The target is an F-box associated domain-containing protein from Brassica, possibly just one domain of it.

Target sequence: MGEIICNPCTGKTISLPKLVKTTPAARRRRLADRFFGYDPVNNQYKVLCITQYLAQHATPNHYQIFTLGAKPKRWRFIDCDIPHTHLSDGLCIDGFVYYIARTDARMMCLMMRFDLNSEKFNI

Starting binder: SELVEELKELLKRIFEKLKRLLKGGSSDEDEEEFINWTIREFMELIKKYKSKEQKLKILQVMYLVINFIEEVFSGGKDEKKFEETLKNFFEFIR

Here is the predicted structure of the unmutated complex.
């Protein structure tokens, strides 16, 4: 069963396909948070989903993206070179989604910037 | 401007709460709650403004403030630097 979200730019509801599940570790105690944005280069709306596992032991987060209107209509896994856990809501500005996150490498908060066009994470 | 004044007032509140938290002794849980509260305050401020330039300014100030708070909690920064740091933030947002 997919899920329904509200497009914050238009106010319209959007039906999302089911997230892709990967491993037995994903069976329990996970949170999936979604970040809506607009890619002005390709004129596409996209949803970034970050799946976090509630287990304490550094279970890697998964990152999936969905492009509205794309064929086929399914989530795609994307890689992240900077494993992180988000702490804030996202804000989309000029094709970038910004949010505060923590990474294992720095042990401090940082500003994550996700490029909706290249689908890459930067700091 | 209205944004500059709101940022100054928010910064004053954040620094006053930080001083009180450090004075009373703080647990890791208290520190995490303070960081989360700080993030929430900045995100609420962002909602008040429409221009991308204003939103980016708020985001930038939030990032710098959060990093300062993390340094204080991790390194035990001296309370004597708080007034100087606040003045530096005021100059930055001007």

Every structure and binding outcome here is a prediction from a modelled interface, not a measurement.

What does M43K do to the starting design? The binder's M43, on helix 2, only grazes the target's D89. With lysine there, predicted binding is much weaker, and the model cannot place the binder reliably. A positive charge near an aspartate looks attractive on paper, but this position may need methionine's nonpolar character.

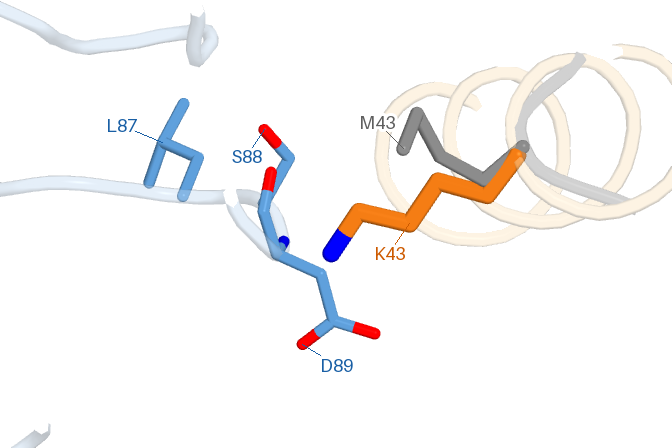
M43K overlaid on the earlier pose near target L87, S88 and D89, with the old side chain gray, the new one orange and target residues blue. In every panel, a dashed line is a polar contact in that particular model; the text counts only contacts that most of the models share.

How does L56F fare on helix 3? The binder's L56 rests against the target's I93 and Y98. Predicted binding is about the same, so the starting design remains the running best. Phenylalanine touches the same residues, and binder N67 picks up a hydrogen bond to the backbone of target C109. The patch seems to have room for a ring without rewarding the extra bulk.

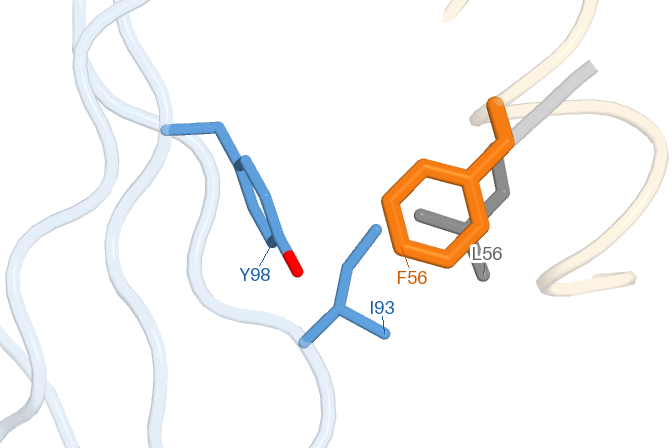
L56F beside target I93 and Y98.

What happens when I39F and Y63R come together? Binder I39, on helix 2, contacts target L87, S88 and I100, while Y63, on helix 3, lies against target L110 and M111. The variant is inferior by the score and has no dependable pose. A ring could crowd the first site, or a charge could sit badly at the greasy second one, but the effects cannot be separated.

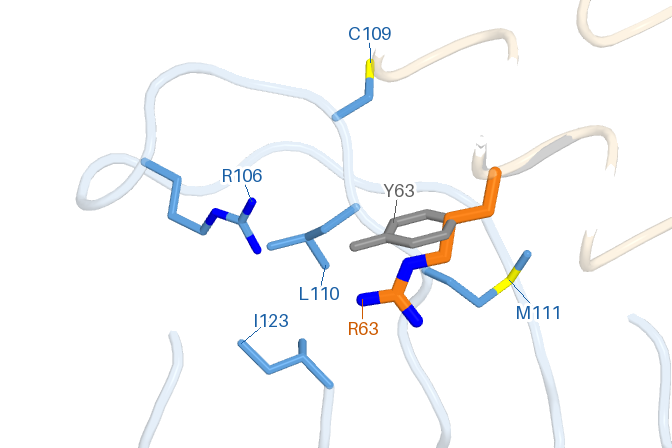
Y63R overlaid on the earlier pose, with target R106, C109, L110, M111 and I123.

What about E32L? The binder's E32, on helix 2, forms a salt bridge with the target's R102. The modelled interaction gets weaker, and the binder's placement becomes uncertain. Leucine cannot pair with arginine, so the missing negative charge is a plausible cause.

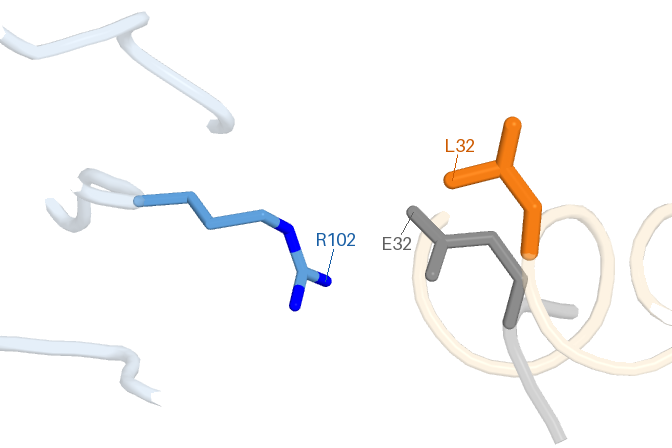
E32L near target R102.

How does the binder respond to K52H with N67I? On helix 3, its K52 touches target I93 and forms a salt bridge with D94, and its N67 touches target M108. Predicted binding is weaker, with no trustworthy pose to inspect. Histidine is shorter than lysine and mostly uncharged, while isoleucine lacks asparagine's polar amide. Either mutation could be responsible.

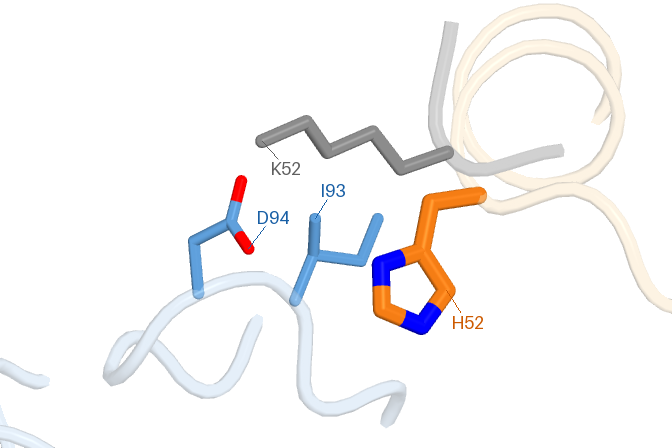
K52H near target I93 and D94.

What does Y63L do? It replaces the binder tyrosine lying against target L110 and M111 with a smaller, wholly nonpolar side chain. Predicted binding is stronger, and this variant becomes the running best. L63 contacts target I100, C109 and L110. Nearby, binder N67 now touches C109 and hydrogen-bonds to its backbone, although binder E70 loses its own contact with C109. Leucine probably fits this hydrophobic patch more neatly, letting the helix settle against the target's loop.

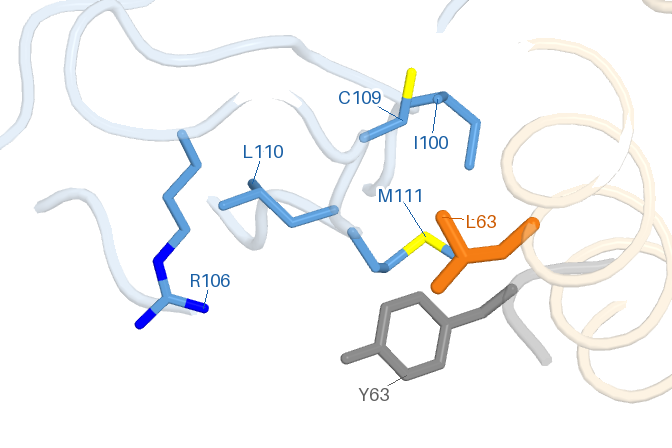
Y63L among target I100, R106, C109, L110 and M111.

What comes of adding N36K and I39A on helix 2? Binder N36 has no consistent contact with the target, and I39 now rests on target L87 and S88. The modelled interaction gets stronger, so both mutations join Y63L in the running best. K36 brushes L87, and A39 keeps only S88. Elsewhere, binder E32 forms a salt bridge with target R102, and E70 regains C109. A smaller residue at 39 may help the helix seat itself, and both new residues suit helices well, but neither can be credited alone.

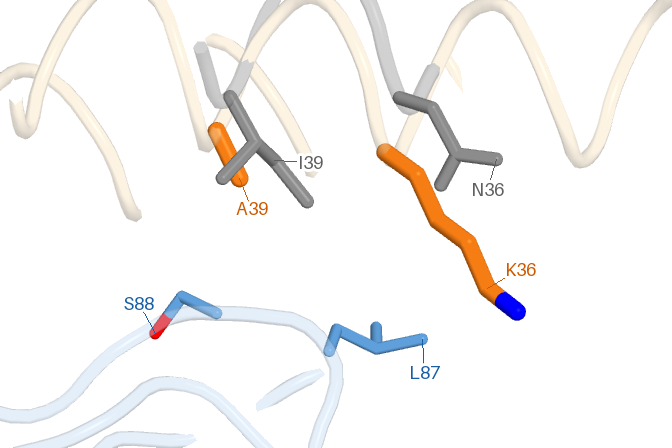
I39A and N36K beside target L87 and S88.

How do L56Y and F73Y play out? Binder L56 sits against target I93 and Y98, while F73, farther along helix 3, has no regular partner on the target. This variant is superior by the score and becomes the running best, keeping both tyrosines. Y56 preserves the old contacts and adds a hydrogen bond to Y98, while Y73 still makes no lasting contact.

Other binder residues adjust: E31 takes over the bridge to target R102 from E32, which now touches target L87, and E70 reaches target M108. Binder K52 and L63 lose touch with target I93 and C109, respectively. Since phenylalanine at 56 made little difference earlier, the hydroxyl is an appealing explanation, though F73Y may also contribute.

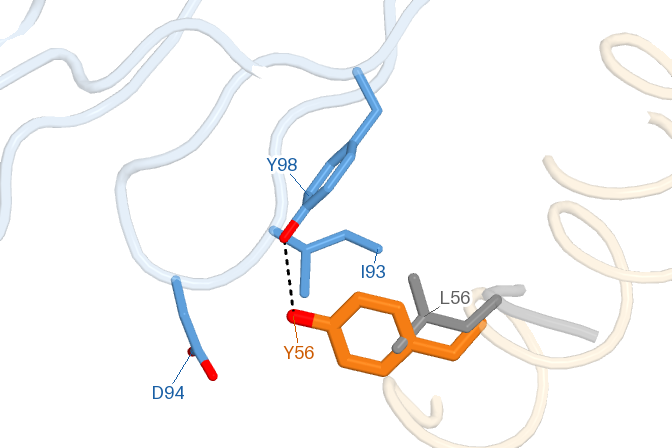
L56Y with target I93, D94 and Y98.

What is the effect of N67M? In the running best, binder N67 hydrogen-bonds to the backbone of target C109. Predicted binding is far weaker, and no convincing pose emerges. Methionine is longer and cannot replace the amide's hydrogen bonding, which suggests that this site wants a compact polar partner. That would also fit the earlier variant containing N67I.

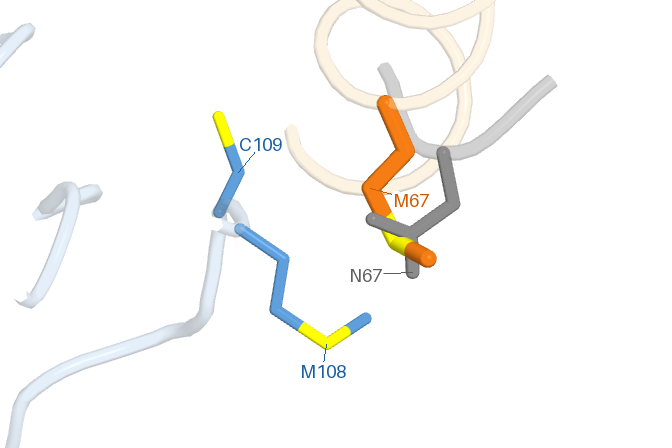
N67M near target M108 and C109.

What happens with M43K alongside I66A? Binder M43 now leans on target D89, and I66, on helix 3, contacts target I100 and C109. The modelled interaction gets much weaker. K43 finds no stable partner, A66 keeps only C109, and the pose shifts. Binder E31, E32 and I46 lose their contacts with target R102, L87 and L91, respectively, while helix 3 gains some with target I93 and C109. Helix 2 appears to lose its hold. M43K was already costly alone, so the price of trimming I66 is unclear.

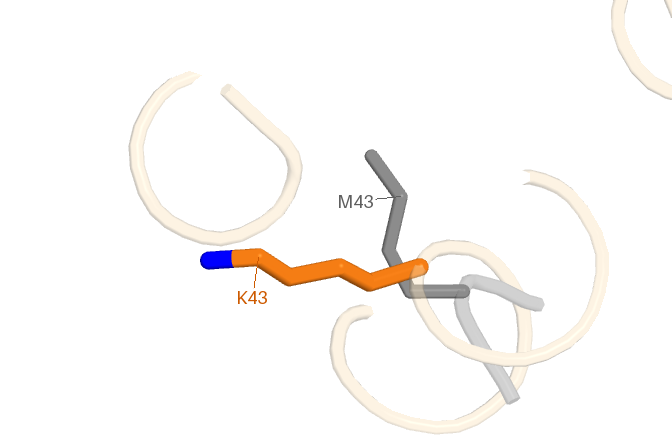
M43K with the old binder overlaid on the new pose, where no target residue is close enough to be drawn.

How does the pairing of E32N and K52L fare? Binder E32 touches target L87, and K52 forms a salt bridge with target D94. The variant is far inferior by the score, and its position on the target is unresolved. Leucine cannot make that bridge, and asparagine removes a negative charge near target R102. Both losses are plausible causes, though this variant cannot apportion the blame.

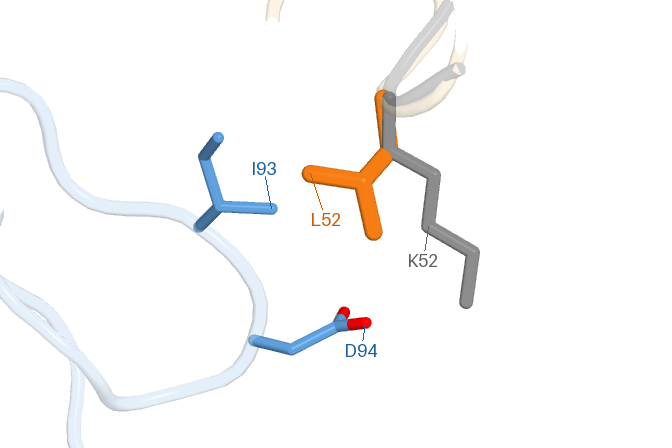
K52L overlaid on the earlier pose, near target I93 and D94.

What about I46L with L63V, two swaps between nonpolar residues? Binder I46, on helix 2, meets target L91, and L63 now lies against target L110 and M111. Predicted binding is much weaker, without a reliable pose. Leucine branches at a different carbon than isoleucine, and valine is shorter and less suited to a helix than leucine. Shape probably matters at one or both sites.

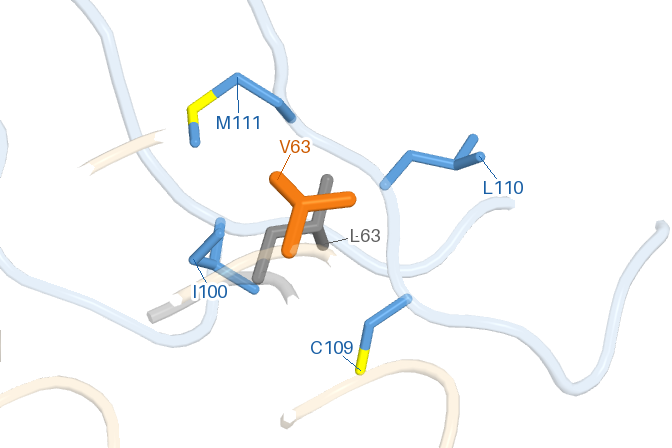
L63V with target I100, C109, L110 and M111.

What follows from I35D together with N67I? Binder I35, on helix 2, lightly touches target L87, R102 and C109, while N67 holds its hydrogen bond to the C109 backbone. The modelled interaction gets far weaker, and the binder has no settled placement. Isoleucine's side chain cannot make that bond, in keeping with the other nonpolar replacements at 67. Aspartate may add a cost by putting a charge beside L87, but its share is unknown.

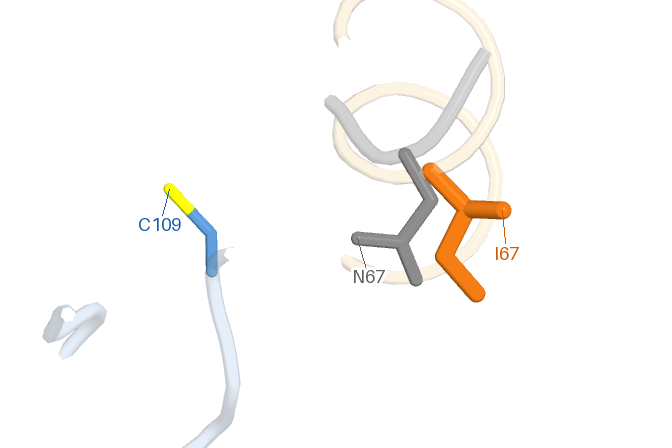
N67I overlaid on the earlier pose, near target C109.

How do E32M and E70W affect the interface? Binder E32 touches target L87. E70, on helix 3, forms a salt bridge with target R102, contacts M108 and C109, and hydrogen-bonds to the C109 backbone. Predicted binding is weaker. M32 still touches L87, and W70 lies against target R102 and M107, but the polar bonds at 70 disappear, as does binder E31's bridge to R102. The ring's packing probably cannot repay these losses, although E32M may contribute too.

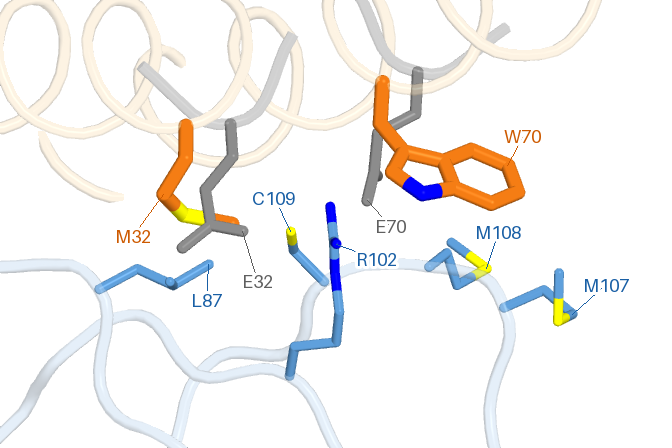
E70W and E32M with target L87, R102, M107, M108 and C109.

What does K55L with E70F bring? Binder K55, on helix 3, rests against target L91 and I93, and E70 links target R102 with the C109 backbone. This variant is inferior by the score. L55 keeps lysine's contacts, while F70 touches target M107 and M108 without either polar bond. Binder I35 replaces E32 against target L87, and L63 and N67 gain packing with C109, but E31 again loses R102. Lost polar bonds are the likelier explanation, though K55L is not tested alone.

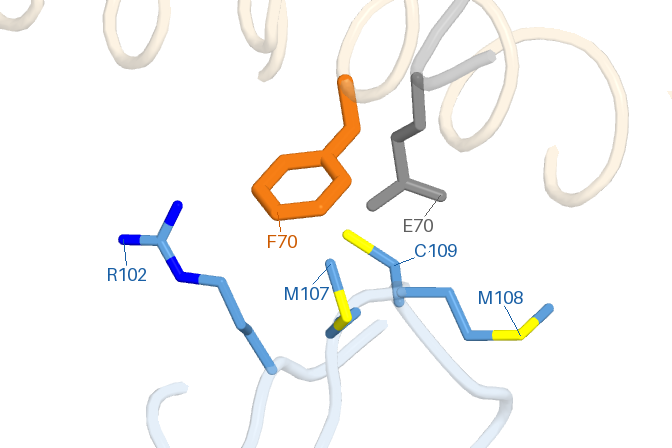
E70F with target R102, M107, M108 and C109.

What does E70N do by itself? It replaces the binder glutamate that bonds to target R102 and C109 with a shorter, neutral amide. The modelled interaction gets weaker. N70 still touches C109 and hydrogen-bonds to its backbone, but loses R102 and M108. Binder E32 takes over E31's bridge to R102, and A39 and M62 gain target I100 and M111, respectively. Meanwhile, binder K55 loses target L91, and Y56 loses its hydrogen bond to target Y98. Together with the aromatic swaps, this suggests that glutamate's charge and reach both matter.

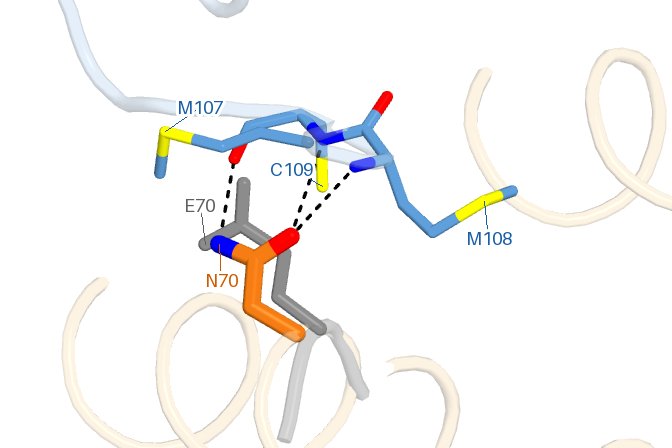
E70N with the old binder overlaid on the new pose, near target M107, M108 and C109.

What happens when L63Y restores the original tyrosine? Binder L63 contacts target L110 and M111. Predicted binding is weaker. Y63 touches the same residues, and binder E32 gains a bridge to target R102, but N67 loses its hydrogen bond to the target's C109 backbone. This mirrors Y63L, suggesting that tyrosine's bulk makes the neighbouring bond harder to form.

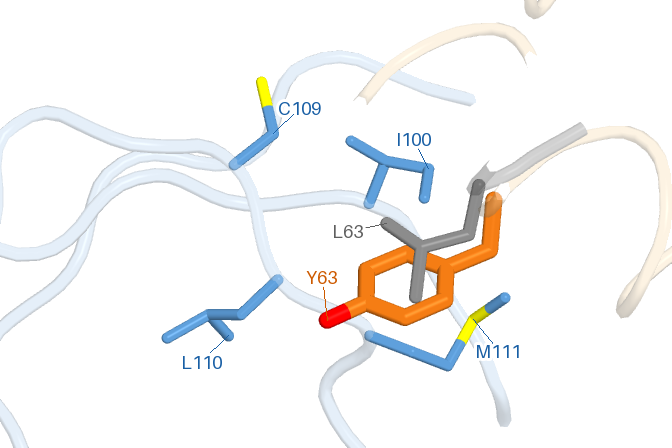
L63Y with target I100, C109, L110 and M111.

The best design overall carries N36K, I39A, L56Y, Y63L and F73Y. Its predicted binding is much stronger than the starting design's, and its interface is modelled with confidence.

Final binder: SELVEELKELLKRIFEKLKRLLKGGSSDEDEEEFIKWTAREFMELIKKYKSKEQKYKILQVMLLVINFIEEVYSGGKDEKKFEETLKNFFEFIR

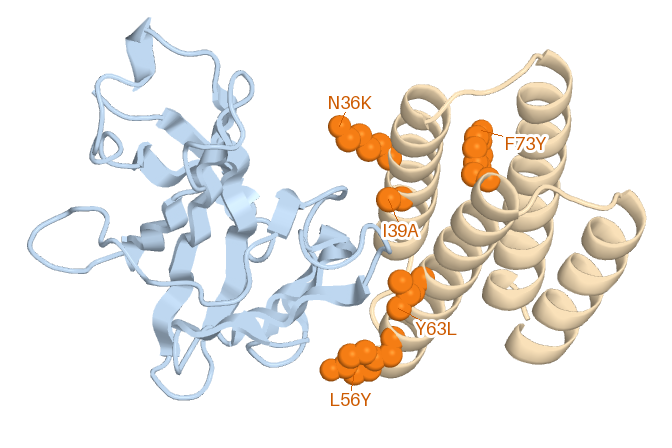
The final complex, with the target pale blue, the binder pale orange and side chains that differ from the start as orange spheres.

For this target, the predictions favor a well-fitted hydrophobic centre with polar bonds at its ends. Binder I46, L59, M62, L63 and I66 cover target L91, Y98, I100, C109, L110 and M111, though L59 and M62 were never varied. Leucine is the preferred residue tried at 63, and methionine beats lysine at 43. Tyrosine at 56 and alanine at 39 are also favored, though each arrived with a second mutation.

At one end, the predictions favor a lysine at binder position 52 facing target D94. At the other, they favor asparagine at 67 for the target's C109 backbone, glutamate at 70 for both that backbone and R102, and glutamates around 31 and 32 within reach of the same arginine. They argue against trading these polar residues for greasy ones, dropping the charge at 70, placing lysine at 43, or assuming that any nonpolar side chain will do in the centre.